# Designing a nanobody against a DUF1330 domain-containing protein

Target, a DUF1330 domain-containing protein from Betaproteobacteria: MSAYILADVTVHNPEQYAEYRKWSTEAMQAHGAEVLVRGGSVEVLEGPWQPGRLVVLKFPSMEKARAFYHSPEYGRAREAREGAAVMRMVLVEGL

Starting nanobody, numbered sequentially along the chain: QVQLQESGGGLVQAGGSLRLSCAASGNTEGIYDMGWYRQAPGKEREFVAAIYGSGYRDYADSVKGRFTISRDNAKNTVYLQMNSLKPEDTAVYYCASIEDAYWGQGTQVTVSS

This is the structural model for those sequences.
């Protein structure tokens, strides 16, 4: 079954966030992530949730997604973005 | 490429108000999330406010309640309404696209005591 990481991001330092994106892209490639959404247009259809930038990643399994998040490669990306953005992320099992 | 142009800066007395504009031109497709930043002499550029395509608005603590970010999508323009200005707000104000880090050239805001 596929797995998805959904992130709702607010960015305070665009240049530092760009460094994060460099490292996170490398981690995504190393761990088989498929990028489905990266900062596309958002329309709120109902409810109070108004997200920042949305990112959606697809993985072959929950185990692969966990391995990505906890990897040394993504750990480097998390360090690079410290202070540059606020991340609200979930991992969810797909079909 | 997108081009961003700030306007509306100037000299104002403390307690006064200014409204900054950021007009986007060129290839604006995919540019949904915009922010305002400022840099005072001798200081690092700091975050002021952001508006996201969803309508979510985010502010630095130092400006909450005094500044309001808004957008007119028909004009590809983002605004920063600055009220109750303080000498500490003196800076060059830049607008930027958030994901791609495109920057305008800046507009000077000077708040006299």
């Amino acid at each position: 079954m596929s797995a998805y990481i959904l992130a709702d991001v607010t960015v305070h330092n665009p240049e530092q966030y760009a460094e994060y994106r460099k490292w996170s892209t490398e981690a995504m490639q190393a761990h088989g992530a498929e990028v489905l959404v990266r900062g596309g247009s958002v329309e709120v259809l109902e409810g109070p949730w108004q997200p920042g930038r949305l990112v959606v990643l697809k993985f072959p399994s929950m185990e692969k997604a966990r391995a990505f998040y906890h990897s040394p490669e993504y750990g480097r990306a998390r360090e690079a973005r410290e202070g540059a953005a606020v991340m609200r992320m979930v991992l969810v099992e797909g079909l | 490429q997108v081009q961003l142009q700030e306007s509306g800066g100037g000299l104002v007395q403390a307690g006064g108000s200014l409204r900054l504009s950021c007009a986007a031109s060129g290839n604006t497709e995919g540019i949904y999330d915009m922010g305002w930043y400022r840099q005072a002499p001798g200081k690092e550029r700091e975050f002021v406010a952001a508006i996201y395509g969803s309508g979510y608005r985010d502010y630095a603590d130092s400006v909450k309640g005094r500044f309001t970010i808004s957008r007119d999508n028909a004009k590809n323009t983002v605004y920063l309404q600055m009220n109750s200005l303080k000498p500490e707000d003196t800076a060059v104000y830049y607008c930027a696209s958030i994901e791609d880090a495109y920057w305008g050239q800046g507009t000077q805001v000077t708040v006299s005591s």

All structures and effects described here were predicted by computation, and none was measured in an experiment.

## Variant 1: Asp100→Glu

Asp100→Glu, in the binder's CDR3, was predicted to be neutral. The aspartate only grazed the target's Arg21, and the glutamate made no consistent contact with the target. Keeping the negative charge while adding a methylene evidently mattered little at such a loosely engaged position. The starting design remained the template for further edits.

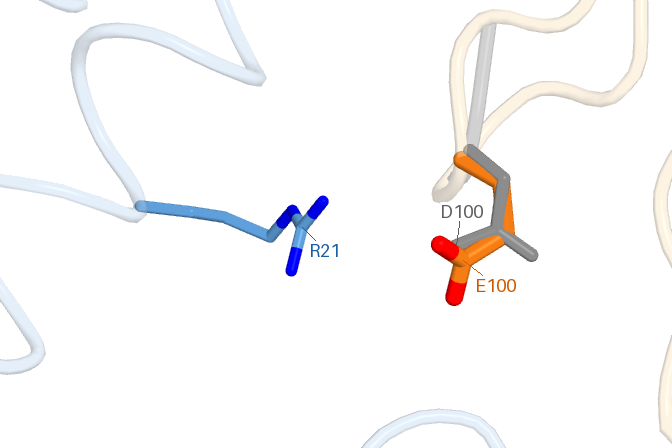
Asp100→Glu near the target's Arg21, with the old side chain in gray, the new one in orange and target residues in blue. These views use one predicted model apiece and draw its polar contacts as dashes; the description keeps to bonds found in a majority of the models.

## Variant 2: Tyr52→Arg

The calculation strongly disfavored Tyr52→Arg in CDR2. The binder's tyrosine lay against the target's Thr10 and Gly52 and formed a hydrogen bond to the backbone of its Val11. With arginine, the complex could not be modelled confidently, so no new contacts could be read. A flexible, charged side chain was probably a poor substitute for a rigid ring that combined packing with a well-placed polar tip. The edit was dropped.

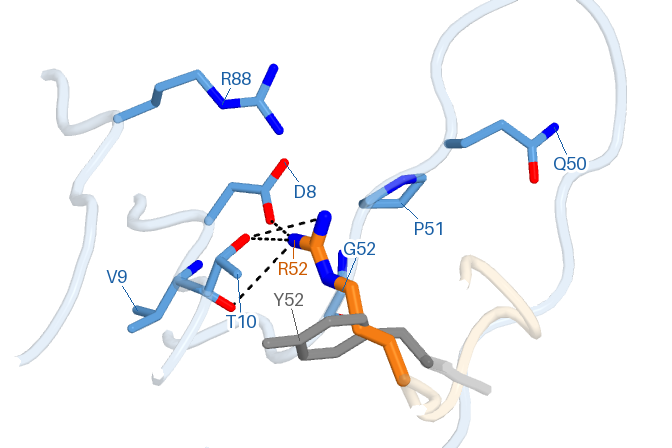
Tyr52→Arg among the target's Asp8, Thr10, Gln50, Gly52 and Arg88.

## Variant 3: Tyr32→Ser

Tyr32→Ser, in CDR1, left predicted binding about the same. The binder's ring had rested on Gly40 and Ser41 in a target loop, whereas the much smaller serine had no lasting contact. That packing therefore seemed to contribute little, a reminder that a residue can touch the target without being needed. The template kept its tyrosine.

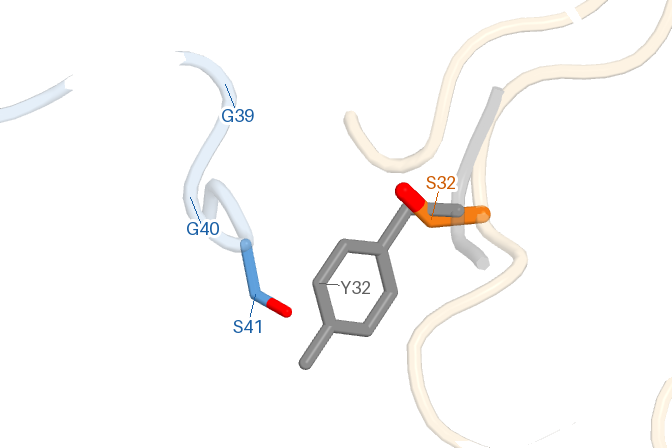
Tyr32→Ser beside the target's Gly39, Gly40 and Ser41.

## Variant 4: Ile98→Val

Ile98→Val, in CDR3, gave a better predicted binder. Both side chains packed against Val11 on a target strand, so the contacts alone did not explain the gain. Valine retains the hydrophobic, β-branched character of isoleucine with one carbon fewer, and it may have fitted the available space more comfortably. This variant became the template.

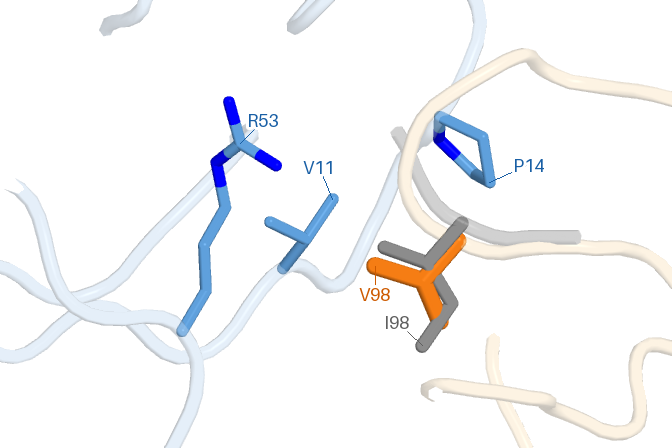
Ile98→Val with the target's Val11, Pro14 and Arg53.

## Variant 5: Gly55→Leu

Gly55→Leu, in CDR2, was computed to be highly unfavorable. The binder's glycine made only glancing contact with the target's Gln50, and the leucine variant yielded no reliable model of the complex. Glycine takes up minimal room and can adopt backbone angles that strain other residues. Either property could have mattered in this loop, and Gly55 was retained.

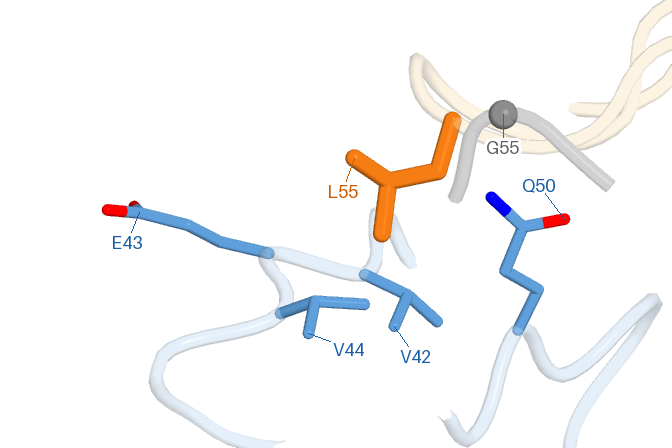
Gly55→Leu near the target's Val42, Glu43, Val44 and Gln50.

## Variant 6: Gly55→Ser

A much poorer predicted binder resulted from Gly55→Ser. The serine itself only brushed the target's Val44 and Gln50, but the contacts of its neighbors changed. The binder's Ser54 lost its packing on the target's Val42 and Pro51, along with its hydrogen bond to the Pro51 backbone. The binder's Tyr56 gained packing on the target's Pro51 and Gly52, which evidently did not compensate.

Since a small polar residue and a large hydrophobic one both fared badly, the loop probably depended on glycine to position Ser54. The template was unchanged.

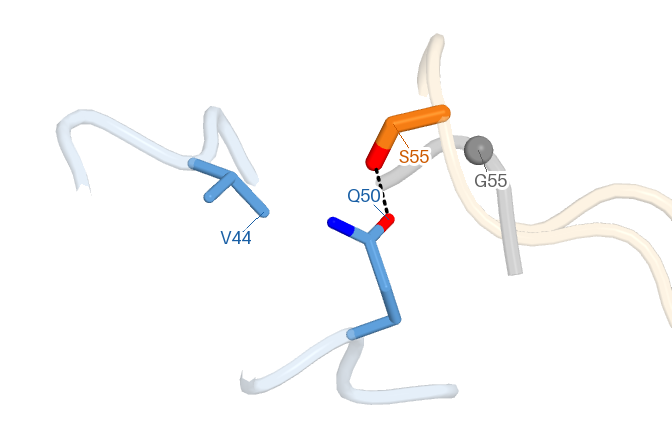
Gly55→Ser with the target's Val44 and Gln50.

## Variant 7: Tyr52→Ser

Tyr52→Ser was predicted to be severely deleterious and was discarded. No dependable binding pose emerged to compare with that of the tyrosine. Serine also carries a hydroxyl, but holds it close to the main chain, where it presumably could not reach the backbone of the target's Val11. It also offered no ring to cover the target's Thr10 and Gly52.

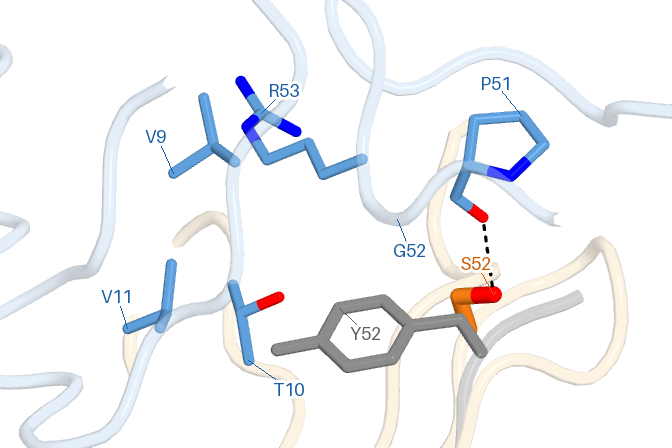
Tyr52→Ser facing the target's Thr10, Val11, Pro51 and Gly52.

## Variant 8: Tyr52→Val

With Tyr52→Val, predicted binding fell sharply. The placement of the nanobody was again uncertain. Valine is nonpolar, but it is much shorter than tyrosine and its side chain cannot form a hydrogen bond to the target's Val11. Hydrophobicity alone appeared insufficient at this position, so Tyr52 stayed.

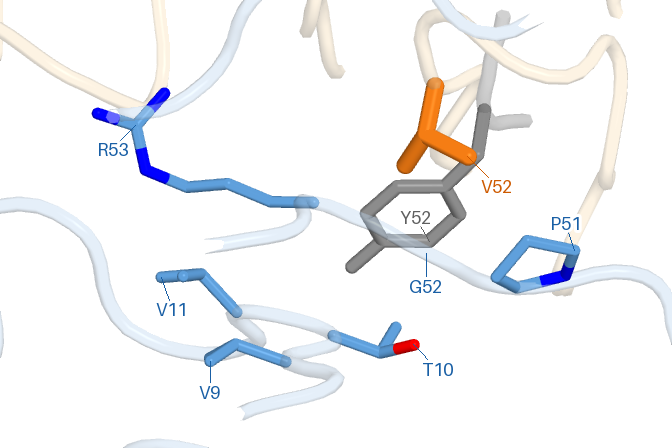
Tyr52→Val shown with the target's Val9, Thr10, Val11 and Gly52.

## Variant 9: Ser54→Asn

Ser54→Asn, in CDR2, was heavily disfavored by the calculation. The binder's serine nestled against the target's Val42, Gln50 and Pro51. Its backbone formed a hydrogen bond with Gln50, and the residue also bonded to the backbone of Pro51. The asparagine variant could not be placed on the target with confidence. Although both residues are polar, the larger amide probably could not occupy the same snug site with the same bonding geometry. Ser54 was kept.

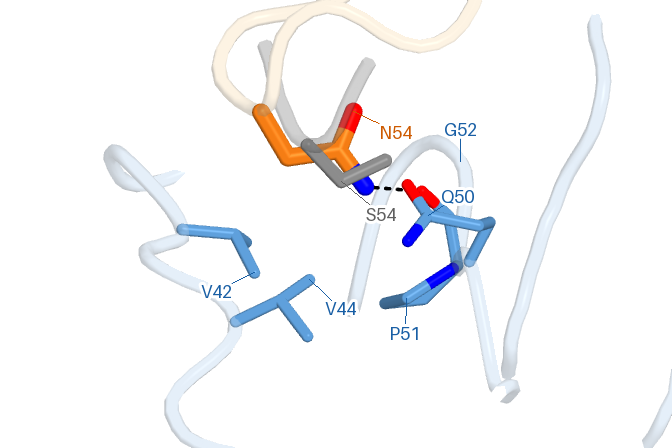
Ser54→Asn among the target's Val42, Val44, Gln50 and Pro51.

## Variant 10: Ala101→Asn

The computed effect of Ala101→Asn, in CDR3, was negligible. Alanine packed on Pro14 and Glu15 in a target helix, while asparagine packed only on Glu15. The template's salt bridge from binder Asp100 to target Arg21 also disappeared, as did the hydrogen bond from binder Trp103 to target Glu15. These polar links may have been worth little because water competes well for such partners at a protein surface. The edit was not carried forward.

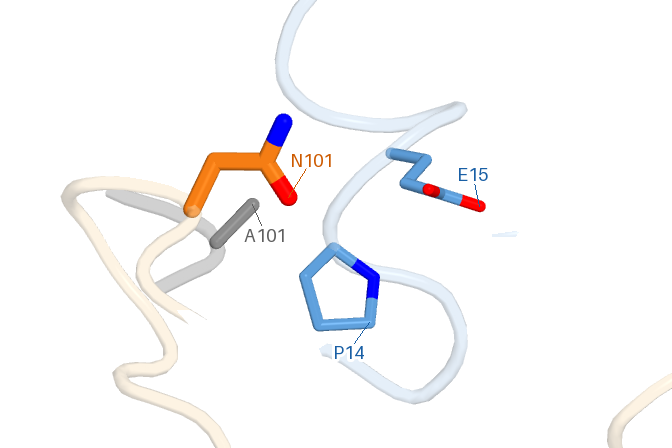
Ala101→Asn beside the target's Pro14 and Glu15.

## Variant 11: Tyr56→Leu

Tyr56→Leu, in CDR2, was predicted to be beneficial. Tyrosine had packed on the target's Thr10 and Gln50, whereas leucine packed on Gln50 and Pro51. Unlike the binder's Tyr52, this tyrosine made no hydrogen bond to the target, so its hydroxyl had no evident role in the interface. A compact aliphatic side chain may have better matched the nonpolar proline ring and the methylenes of the glutamine. The new template carried both Leu56 and Val98.

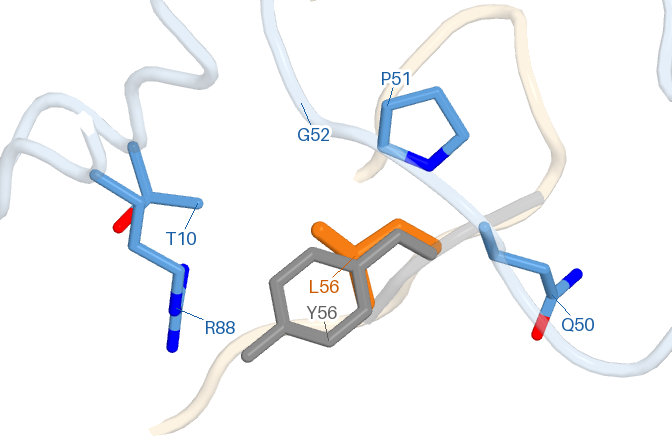
Tyr56→Leu with the target's Thr10, Gln50, Pro51 and Gly52.

## Variant 12: Tyr52→Phe

Tyr52→Phe was computed to be strongly unfavorable and was rejected. Phenylalanine preserved the packing on the target's Thr10 and Gly52, but the hydrogen bond to the backbone of the target's Val11 was gone. Because the two residues differ only by a hydroxyl, this variant isolated that group's contribution. The ring alone was not enough, and the likely reason was that the hydroxyl anchored the binder to the target's main chain.

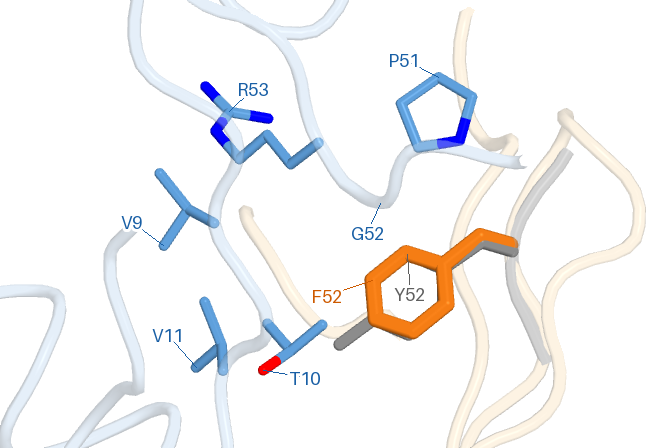
Tyr52→Phe against the target's Thr10, Val11 and Gly52.

## Variant 13: Tyr52→Ser

On the template containing Leu56, Tyr52→Ser again gave a far poorer predicted binder. As before, the calculation found no convincing arrangement of the complex. Read alongside the phenylalanine variant, this suggested that the hydroxyl was useful only when held out far enough to meet the target's Val11. The template was left as it stood.

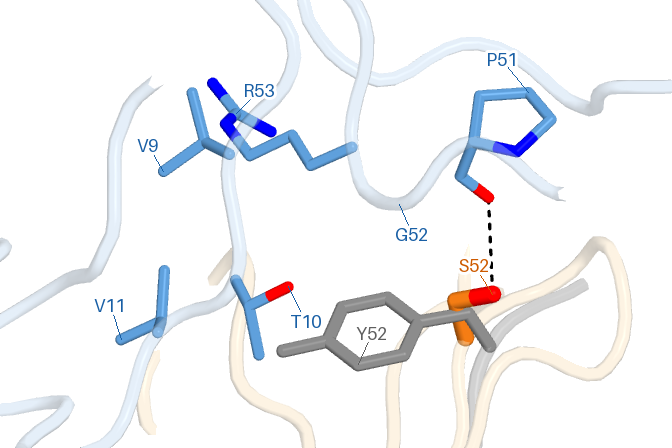
Tyr52→Ser near the target's Val9, Thr10, Val11 and Gly52.

## Variant 14: Tyr52→Val

The calculation also strongly disfavored Tyr52→Val on this template, and the binding pose remained unresolved. Valine lacked both the ring that lay on the target's Thr10 and Gly52 and the hydroxyl that reached its Val11. The nearby Leu56 did not make the tyrosine dispensable, and Tyr52 was again retained.

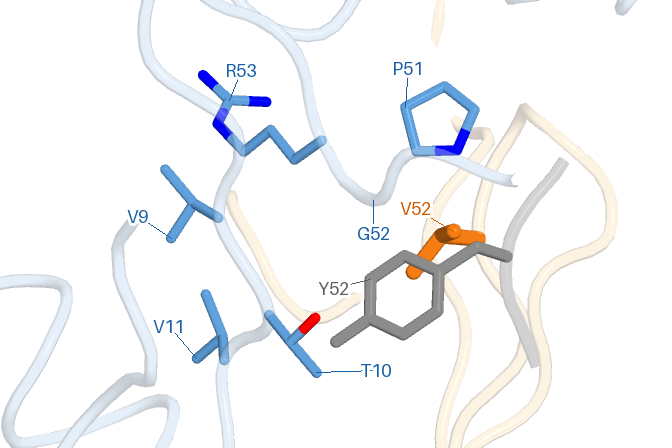
Tyr52→Val with the target's Thr10, Val11, Gly52 and Arg53.

## Variant 15: Ala101→Asn

Repeated on the current template, Ala101→Asn was once more predicted to be neutral. Here the alanine packed only on the target's Pro14, and the asparagine merely skimmed its Glu15. Similar outcomes in both backgrounds suggested that this binder position was peripheral to the interaction. Alanine stayed in place.

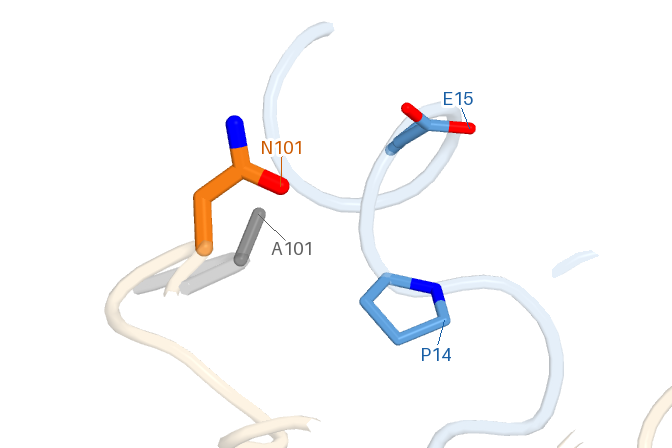
Ala101→Asn next to the target's Pro14 and Glu15.

## Variant 16: Glu99→Asp

Glu99→Asp, in CDR3, was favored by the calculation. The binder's glutamate had formed salt bridges with the target's Arg21 and Arg53, packed on Arg53 and made a backbone hydrogen bond to Arg21. Aspartate kept only the backbone bond. Meanwhile, the binder's neighboring Asp100 gained packing on the target's Pro14 and Glu15.

Losing salt bridges might be expected to hurt, but their net benefit can be small once the costs of shedding water and immobilizing long side chains are paid. The shorter residue may have allowed CDR3 to settle against the target helix instead. This variant became the template.

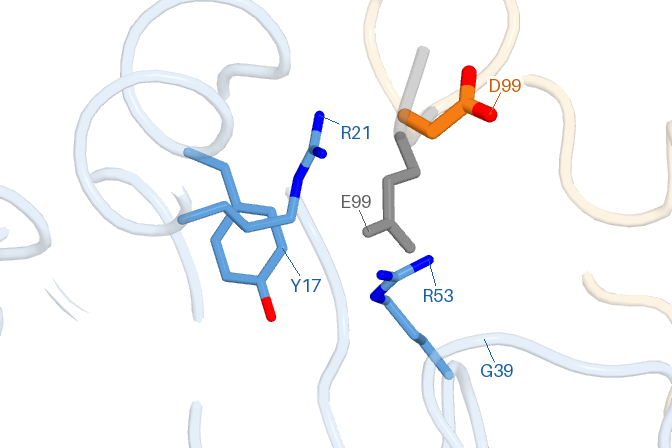
Glu99→Asp with the target's Tyr17, Arg21, Gly39 and Arg53.

## The final design

The best design combined Tyr56→Leu, Ile98→Val and Glu99→Asp. It was a far better predicted binder than the starting nanobody, and its interface was modelled with confidence.

Final sequence: QVQLQESGGGLVQAGGSLRLSCAASGNTEGIYDMGWYRQAPGKEREFVAAIYGSGLRDYADSVKGRFTISRDNAKNTVYLQMNSLKPEDTAVYYCASVDDAYWGQGTQVTVSS

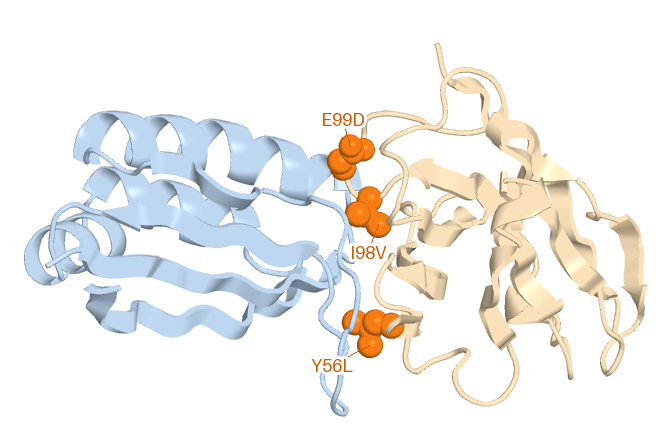
The whole final complex, with the target in pale blue, the binder in pale orange and the side chains that differ from the start as orange spheres.

## What this target wants from a binder

The predictions placed the most demanding part of the interface in the binder's CDR2. They favored tyrosine at position 52, with its ring on the target's Thr10 and Gly52 and its hydroxyl bonded to the Val11 backbone. They also favored a small serine at position 54, against the target's Val42, Gln50 and Pro51, followed by glycine at 55 and an aliphatic leucine at 56. The edits to avoid were Arg, Ser, Val or Phe at 52, Asn at 54, and Leu or Ser at 55.

In CDR3, the calculation preferred slightly shorter side chains of unchanged chemistry: valine at 98 on the target's Val11, and aspartate at 99 with its backbone bonded to the target's Arg21. Preserving salt bridges to the target's arginines was not a priority. Binder positions 32, 100 and 101 tolerated the substitutions tried, although Asp100 was tested only before it came to pack on the target's Pro14, Glu15 and Ala18, where it sat close to the like charge of Glu15.

The binder's Tyr37 and Trp103 packed on the target's Pro14, while its Phe47 packed on the target's His12 and its Asp58 formed a hydrogen bond to that histidine. These positions were never varied, so their importance remained unknown. Overall, the predictions favored preserving the Tyr52, Ser54 and Gly55 arrangement and surrounding it with compact, well-fitting side chains.